Biochemist: The target is a WGR domain-containing protein from Cyanophyceae.

Target sequence: MGRIAYQFKLWKSAEWRRGERVYWCEVKQDLFGSWVVLRHWRGVKSGKWGMKETVCESYADAETLFEVVAKRREKRNYVRVEG

Starting nanobody: QVQLQESGGGLVQAGGSLRLSCAASGTTLGFPIEGWYRQAPGKQREWVAGIDTDGYLSYADFVKGRFTISRDNAKNTVFLQMNSLKPEDTAVYYCNRYRPGSRTEPDPWGKGTQVTVSS

Predicted starting complex, target first:
């Protein structure tokens, strides 16, 4: 297996908050170099949380999904606090 | 450098139980979110269960109380107790560790452990 060239400068993330809810989304590469979108959410006081990983066919597809996630968070009155 | 090794899979009839183990070796930096994932033929890998950095447990909706994730810190081992298994649980199961925001090479996936549930 050849060495994977990770394009770290293309990796990005953002964090949104609404009250006690925190939502996080990241575009990065997995062990095989595939572009993935990782979503992670949590209730700060409850400790309830979840995550979802979506493997994308390209960076462009991952960016598109990231933007869909971002628009949905904003539509649901989350405030972007990082990223 | 971390190495993950899954074990405990096998062939079981529907309604049966299996206990998966994930042994980690090597030095780890920080406290990642630890989790189990699975991949069935022709499907994307999906998250099954996790332990966050504060020790809170979480499960994918399809688990429906059938699986329990736990950790033995003394053995650096994470477990997945799977009960009431269904044929749709058939997959290769992997453990992995996720570090939100990290810009470093990901930890290697292990080879996984095959779980096959016959009807």
């Amino acid at each position: 297996m050849g060495r994977i060239a990770y394009q770290f400068k293309l990796w990005k993330s953002a964090e949104w908050r609404r009250g006690e809810r925190v939502y996080w989304c990241e575009v990065k590469q997995d062990l095989f170099g595939s572009w993935v979108v990782l979503r992670h959410w949590r209730g700060v006081k409850s400790g309830k949380w979840g995550m979802k990983e979506t493997v994308c066919e390209s960076y462009a597809d991952a960016e598109t999904l990231f933007e869909v996630v971002a628009k949905r968070r904003e539509k649901r009155n989350y405030v972007r606090v990082e990223g | 450098q971390v190495q993950l090794q899954e074990s405990g899979g096998g062939l079981v009839q529907a309604g049966g139980s299996l206990r998966l183990s994930c042994a980690a070796s090597g030095t780890t930096l920080g406290f990642p979110i630890e989790g189990w994932y699975r991949q069935a033929p022709g499907k994307q890998r999906e998250w099954v269960a996790g332990i966050d950095t504060d020790g809170y447990l979480s499960y994918a909706d399809f688990v429906k109380g059938r699986f329990t994730i736990s950790r033995d810190n003394a053995k650096n081992t994470v477990f997945l107790q799977m009960n009431s298994l269904k044929p749709e649980d058939t997959a290769v199961y992997y453990c992995n560790r996720y570090r939100p925001g990290s810009r470093t090479e990901p930890d290697p996936w292990g080879k996984g452990t095959q779980v096959t549930v016959s009807s």

Structural biologist: All structures and binding effects here are computed predictions, not experimental measurements.

Biochemist: Numbering each chain sequentially, the first round changes the nanobody's tyrosine 98 to arginine and glycine 101 to methionine, both in CDR3. What happens?

Structural biologist: Tyr98 hydrogen-bonds to the target's Glu26 and rests on Leu38 and Met51, while the Gly101 backbone also bonds to Glu26. The variant ranks better and becomes the parent sequence. Arg98 keeps the packing and forms a salt bridge with Glu26, despite the target's positive Lys28 nearby. Met101 keeps the backbone bond and reaches the target's Ser13, Ala14, Trp24 and Glu82. The binder's Asp107 also pairs with Lys28, though some contacts elsewhere lapse. Charge pairing and added packing may both help.

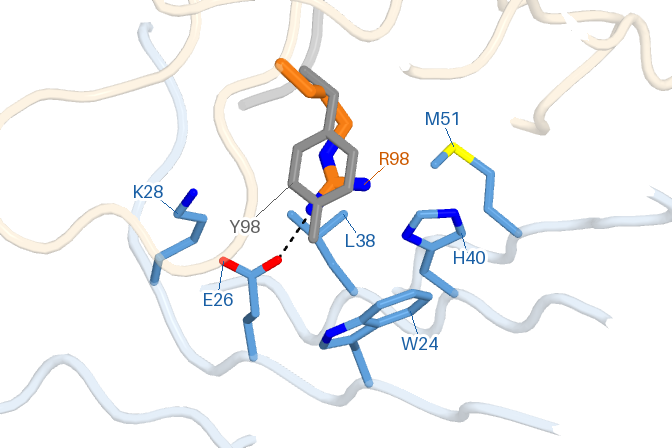
Tyrosine 98 to arginine near the target's Glu26, Lys28, Leu38 and Met51, with the old side chain gray, the new one orange and target residues blue. In every panel, a dashed line is a polar contact in that particular model; the text goes by what most predictions agree on, which may be fewer bonds.

Biochemist: What about aspartate 54 to threonine and leucine 57 to isoleucine, in CDR2?

Structural biologist: Asp54 forms a salt bridge with the target's Arg42, and Leu57 only grazes its Trp49. This pair ranks worse and is dropped. Thr54 finds no lasting partner, while Ile57 remains peripheral. The lost charge pair may contribute, though neither change is tested alone.

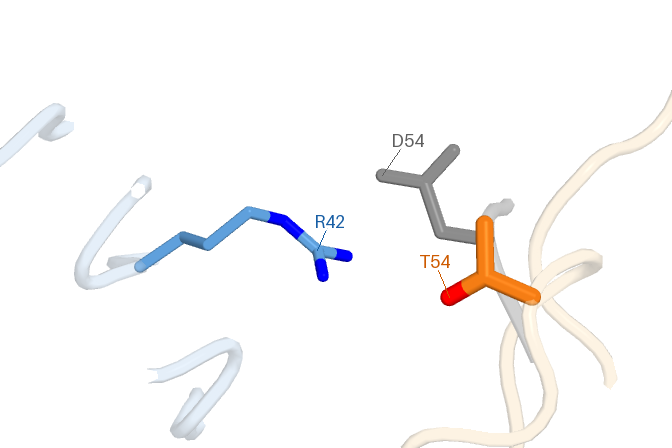
Aspartate 54 to threonine beside the target's Arg42.

Biochemist: And arginine 99 to methionine with proline 100 to leucine?

Structural biologist: Both CDR3 residues brush the target's Glu26, and Arg99 also its Lys28. The ranking is essentially unchanged, so the parent sequence stays. Met99 remains marginal and Leu100 settles against the target's Trp24, but the extra packing brings no net predicted gain.

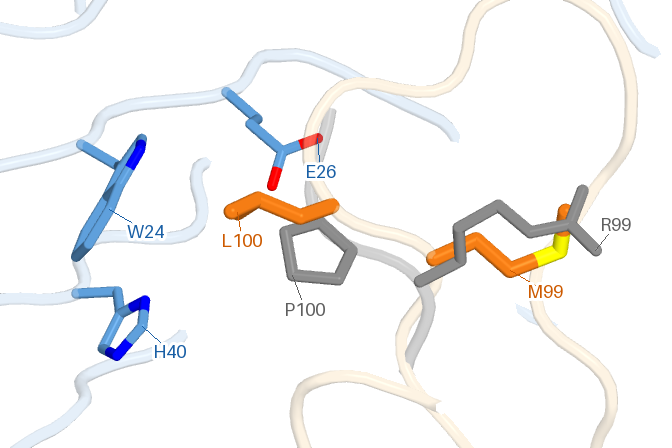
Arginine 99 to methionine and proline 100 to leucine near the target's Trp24, Glu26 and His40.

Biochemist: How do glycine 50 to threonine and serine 58 to aspartate fare?

Structural biologist: In CDR2, Gly50 skims the target's Trp49, while Ser58 lies against it and hydrogen-bonds to its backbone. The variant ranks far worse, with no reliable binding arrangement predicted. Added bulk or charge beside that ring may be hard to accommodate.

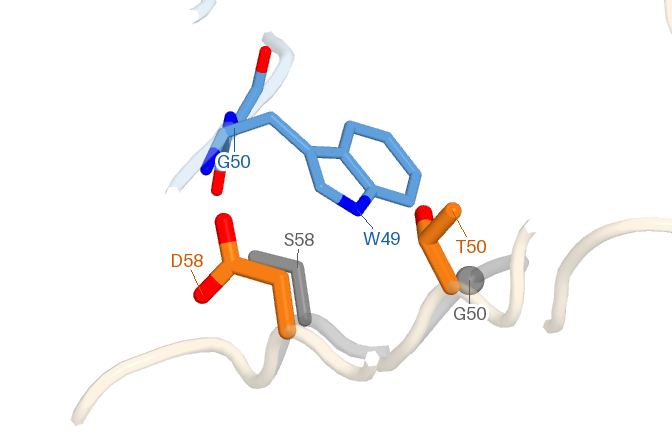
Glycine 50 to threonine and serine 58 to aspartate, overlaid on the parent pose by the target's Trp49 and Gly50.

Biochemist: Next come aspartate 52 to glutamate and proline 106 to phenylalanine.

Structural biologist: Asp52, in CDR2, pairs with the target's Arg42 and touches Trp49; Pro106, in CDR3, rests on its Tyr6. These changes are predicted to destabilize the complex severely, leaving no trustworthy pose. Glutamate keeps the charge but may overreach, or the phenyl ring may not fit.

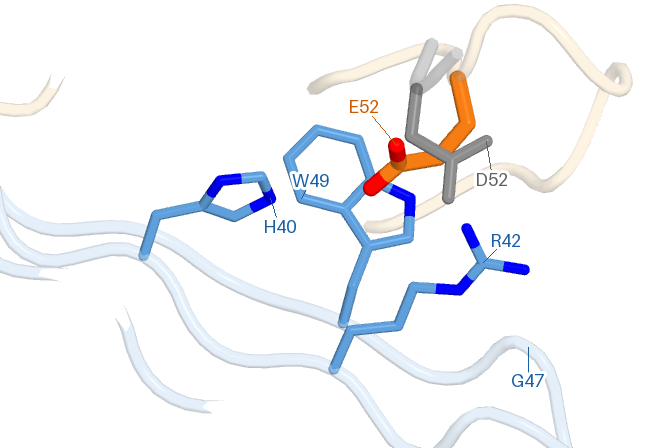
Aspartate 52 to glutamate, overlaid on the parent pose near the target's Arg42 and Trp49.

Biochemist: Suppose we take aspartate 54 to tryptophan and serine 58 to tryptophan?

Structural biologist: That replaces partners of the target's Arg42 and Trp49, respectively. It ranks far below the parent sequence, and the prediction cannot place the binder with confidence. Such large rings plausibly crowd the CDR2 face, and they remove its polar groups at these positions.

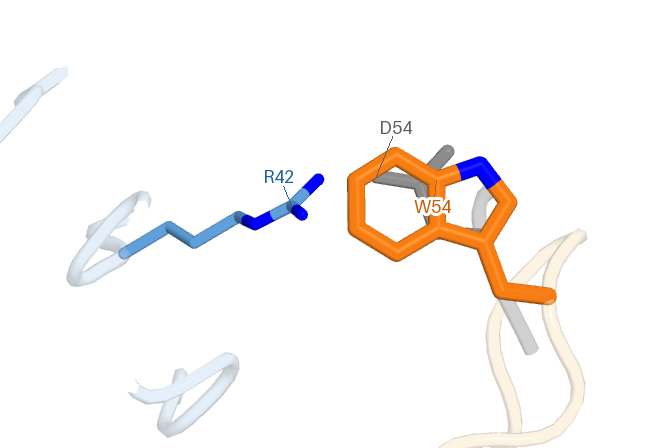
Aspartate 54 to tryptophan, overlaid on the parent pose beside the target's Arg42.

Biochemist: What of serine 102 to asparagine with proline 106 to isoleucine?

Structural biologist: Ser102, in CDR3, now only skirts the target's Trp11, Glu26 and Lys28, and Pro106 sits on Tyr6. The two designs rank about level, so the parent sequence is retained. Asn102 stays marginal, while Ile106 touches the target's Tyr6 and Leu31. A medium-sized nonpolar side chain apparently can stand in for this proline.

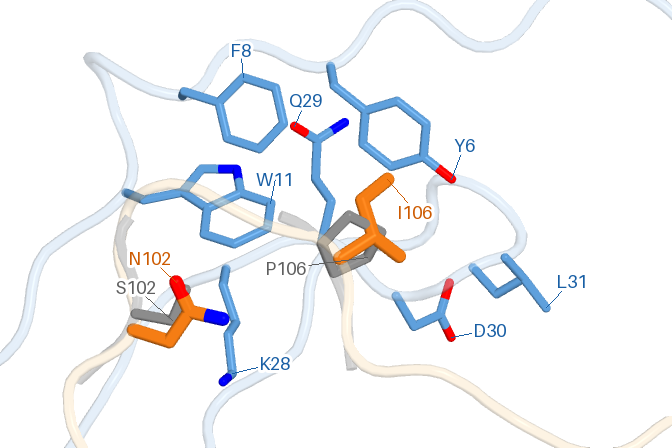
Serine 102 to asparagine and proline 106 to isoleucine near the target's Tyr6, Trp11 and Leu31.

Biochemist: Then tyrosine 56 to isoleucine and glutamate 105 to lysine?

Structural biologist: Tyr56, in CDR2, lies on the target's Gly47 and makes a backbone hydrogen bond to Trp49. Glu105, in CDR3, has little contact with the target's Phe8 and Trp11. The pair is predicted to stabilize the complex, and both enter the parent sequence. Ile56 preserves the old contacts and also nestles against Trp49, while Lys105 stays on the fringe. Hydrophobic contact with that ring is the visible gain, though the charge reversal could contribute.

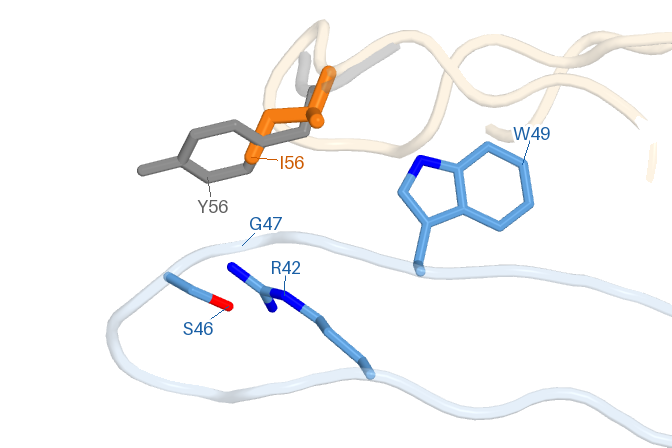
Tyrosine 56 to isoleucine by the target's Gly47 and Trp49.

Biochemist: Does anything follow from serine 102 to lysine and lysine 105 to arginine?

Structural biologist: Both start at the edge of the interface, near the target's Trp11. The variant ranks much worse and is discarded. The new side chains hardly engage the target either, so the contacts don't explain the drop.

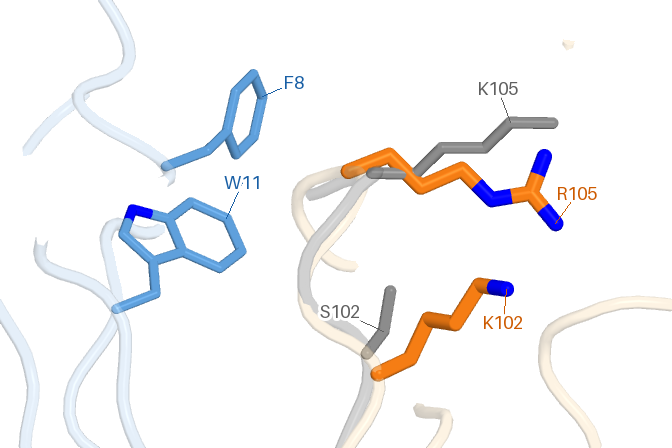
Serine 102 to lysine and lysine 105 to arginine near the target's Phe8 and Trp11.

Biochemist: How about arginine 99 to histidine and proline 108 to lysine, both in CDR3?

Structural biologist: Arg99 grazes the target's Lys28, and Pro108 its Leu31. A large destabilization is predicted. His99 remains marginal and Lys108 has no persistent contact. Proline restricts the backbone, so its loss might loosen the loop, but the contacts alone offer little explanation.

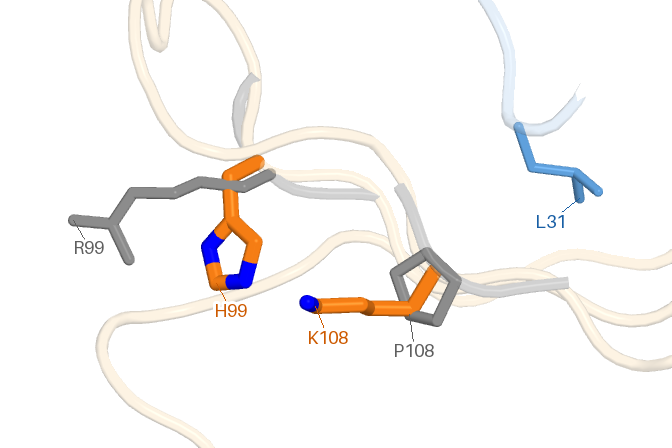
Arginine 99 to histidine and proline 108 to lysine, with the target's Leu31.

Biochemist: And isoleucine 51 to aspartate with aspartate 52 to tryptophan, in CDR2?

Structural biologist: Ile51 is just within reach of the target's Trp49, and Asp52 sits against it. This ranks far worse, and no dependable pose emerges. Position 51 usually faces a nanobody's core, where charge is costly, and tryptophan at 52 would put bulk in place of an acid near the target's Arg42.

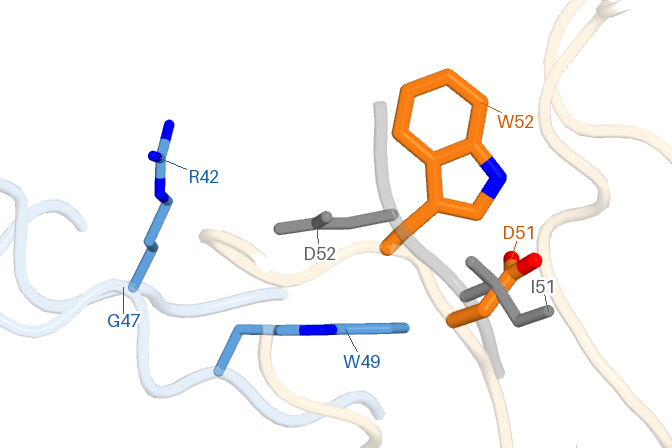
Isoleucine 51 to aspartate and aspartate 52 to tryptophan, overlaid on the parent pose near the target's Arg42 and Trp49.

Biochemist: What do isoleucine 33 to valine and threonine 104 to proline do?

Structural biologist: Ile33, in CDR1, lightly touches the target's His40 and Trp49; Thr104, in CDR3, brushes its Phe8. They are predicted to destabilize the complex strongly. Val33 does lean on Trp49 and Pro104 on Phe8, but the binder's Met101 loses its backbone bond to the target's Glu26. The proline may distort CDR3, outweighing the new packing.

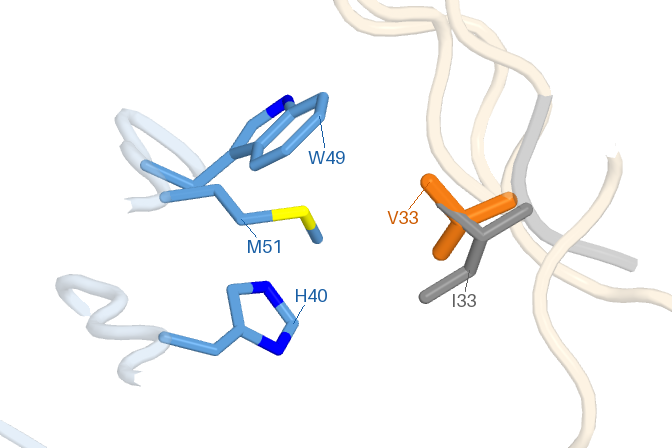
Isoleucine 33 to valine near the target's His40, Trp49 and Met51.

Biochemist: Now serine 58 to alanine, together with proline 100 to leucine.

Structural biologist: Ser58 still rests on the target's Trp49 and bonds to its backbone, and Pro100 skims Glu26. This variant ranks better and takes over as the parent sequence. Ala58 gives up the hydrogen bond but keeps the packing, and Leu100 makes only light contacts. The binder's Ile33 now fits against the target's His40, Trp49 and Met51, although Asp54 loses its salt bridge to Arg42 and Arg98 leaves Met51. Closer nonpolar packing may compensate. Leu100 brought no gain alongside Met99, which points toward alanine without isolating it.

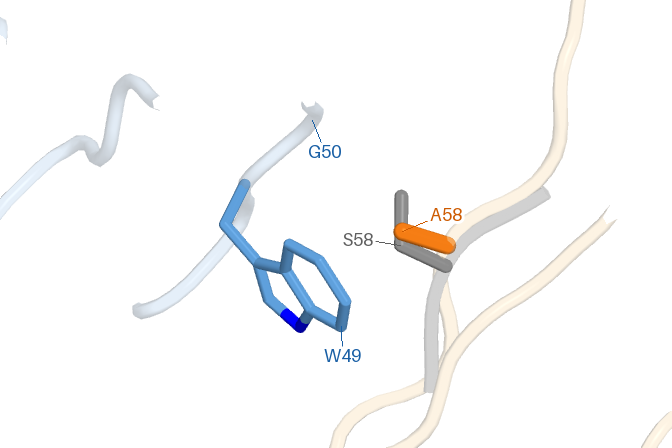
Serine 58 to alanine beside the target's Trp49 and Gly50.

Biochemist: What happens with aspartate 52 to lysine and arginine 98 to tyrosine?

Structural biologist: Asp52 pairs with the target's Arg42 and touches Trp49. Arg98 lies on the target's Leu38, near Lys28, and now pairs with Glu53. The ranking is far worse, without a credible pose. Neither replacement could keep its salt bridge, and Lys52 would probably repel Arg42.

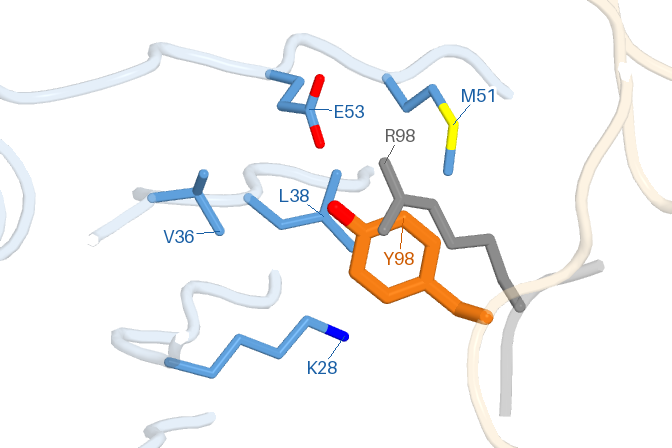
Arginine 98 to tyrosine, overlaid on the parent pose near the target's Lys28, Leu38 and Glu53.

Biochemist: And threonine 53 to lysine with leucine 57 to proline?

Structural biologist: In CDR2, Thr53 has no regular target partner and Leu57 scarcely meets the target's Trp49. The predicted effect is neutral, and the parent sequence stands. The replacements are equally detached, which probably explains why such different chemistry is tolerated.

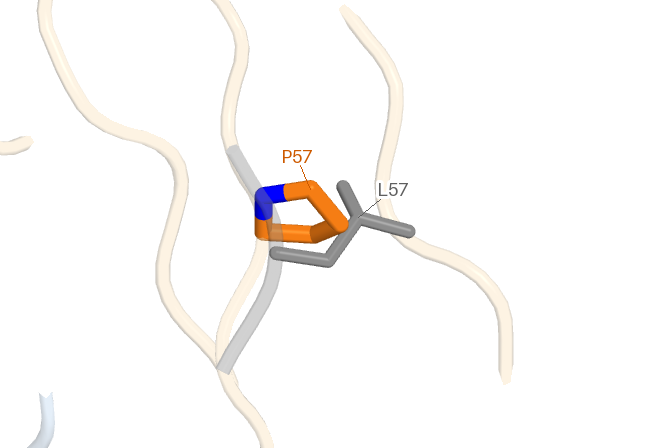
Leucine 57 to proline, with no target residue close enough to draw.

Biochemist: How about isoleucine 33 to glutamate and proline 106 to alanine?

Structural biologist: Ile33 contacts the target's His40, Trp49 and Met51, and Pro106 now contacts its Tyr6, Trp11 and Leu31. The variant ranks much worse, and its placement becomes uncertain. Glutamate would push a charge into one largely nonpolar patch, while alanine would probably underfill the other.

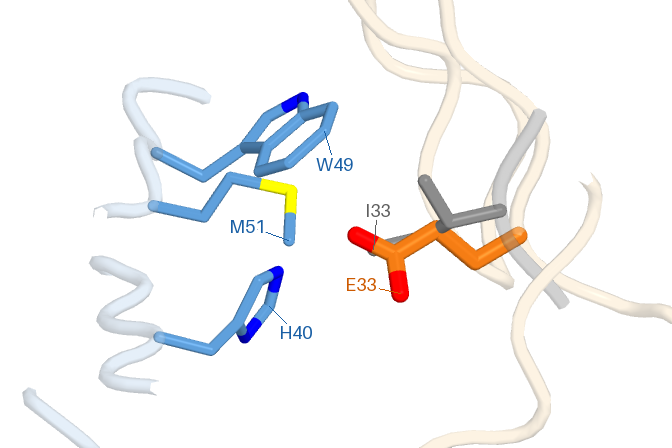
Isoleucine 33 to glutamate near the target's His40, Trp49 and Met51.

Biochemist: What about isoleucine 51 to valine and aspartate 107 to glutamine?

Structural biologist: Ile51 only grazes the target's Trp49, whereas Asp107, in CDR3, forms a salt bridge with its Lys28. The prediction is a large destabilization. Val51 stays marginal, Gln107 merely brushes the target's Leu31, and packing shifts elsewhere, with the binder's Ile33 leaving His40 and Met51. Losing the acid may be costly because it offsets Lys28 near the binder's positive Arg98.

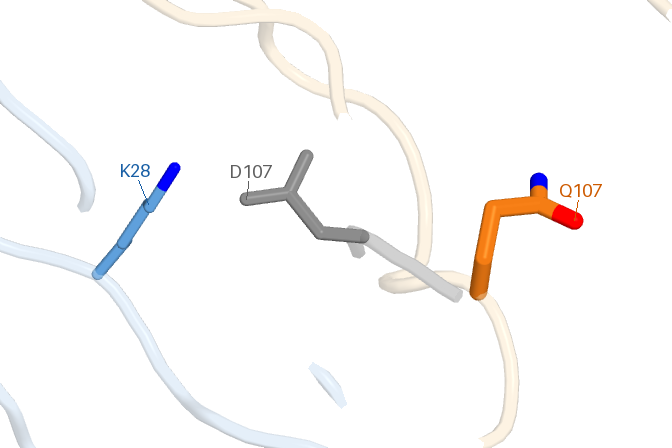
Aspartate 107 to glutamine beside the target's Lys28.

Biochemist: Then isoleucine 56 to glycine and serine 102 to tyrosine?

Structural biologist: Ile56 covers the target's Gly47 and Trp49, while Ser102 skirts its Trp11 and Glu26. This pair ranks far worse. Gly56 keeps the backbone bond to Trp49 but loses the packing, and Tyr102 adds no firm contact. The missing side chain is a likely cause, although a large residue at 102 also accompanied an earlier drop.

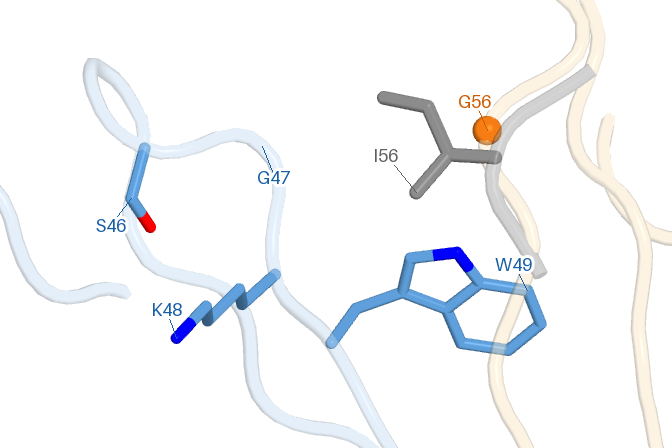
Isoleucine 56 to glycine by the target's Gly47 and Trp49.

Biochemist: And arginine 98 to threonine with arginine 103 to aspartate?

Structural biologist: Arg98 engages the target's Leu38 and Glu53, and Arg103, also in CDR3, hydrogen-bonds to its Ser13. These changes are predicted to destabilize the complex greatly, with no convincing pose. Both replacements are much shorter and lack the positive charge, so they probably cannot serve the same partners.

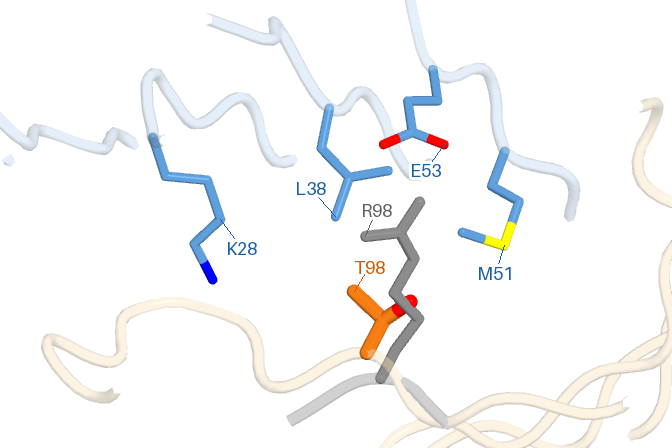
Arginine 98 to threonine, overlaid on the parent pose near the target's Leu38 and Glu53.

Biochemist: Which design comes out best overall?

Structural biologist: The parent sequence carrying Ile56, Ala58, Arg98, Leu100, Met101 and Lys105. It ranks far better than the start, and its interface is predicted with confidence.

Final nanobody: QVQLQESGGGLVQAGGSLRLSCAASGTTLGFPIEGWYRQAPGKQREWVAGIDTDGILAYADFVKGRFTISRDNAKNTVFLQMNSLKPEDTAVYYCNRRRLMSRTKPDPWGKGTQVTVSS

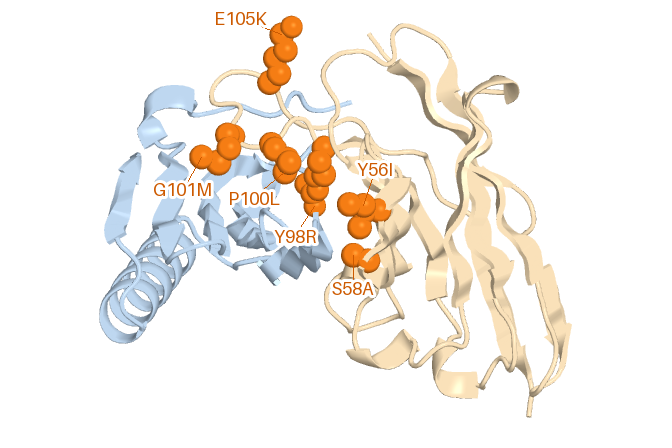
The final complex, with the target pale blue, the binder pale orange and side chains that differ from the start as orange spheres.

Biochemist: So what does this target want from a binder?

Structural biologist: The predictions favor close packing around the target's Trp49, supplied by the binder's Ile33, Trp47, Ile56 and a small Ala58. In CDR3, they favor Met101 against the target's Trp24, with its backbone bonded to Glu26, and proline or isoleucine at 106 against Tyr6 and Leu31. The framework's Trp109 also covers the target's Leu31 and Phe32.

They also favor matched charges: the binder's Asp52 with the target's Arg42, Arg98 with Glu53, Asp107 with Lys28, and the framework's Arg45 with Asp30 and Glu53. The binder's Arg103 adds a hydrogen bond to Ser13, while its positions 53 and 57 look permissive.

Because changes come in pairs, individual assignments remain inferences. Still, the predictions argue against bulk or charge at 58, charge at 33, large residues at 102, stripping the side chain from 56, and replacing the charged partners at 52, 98 or 107.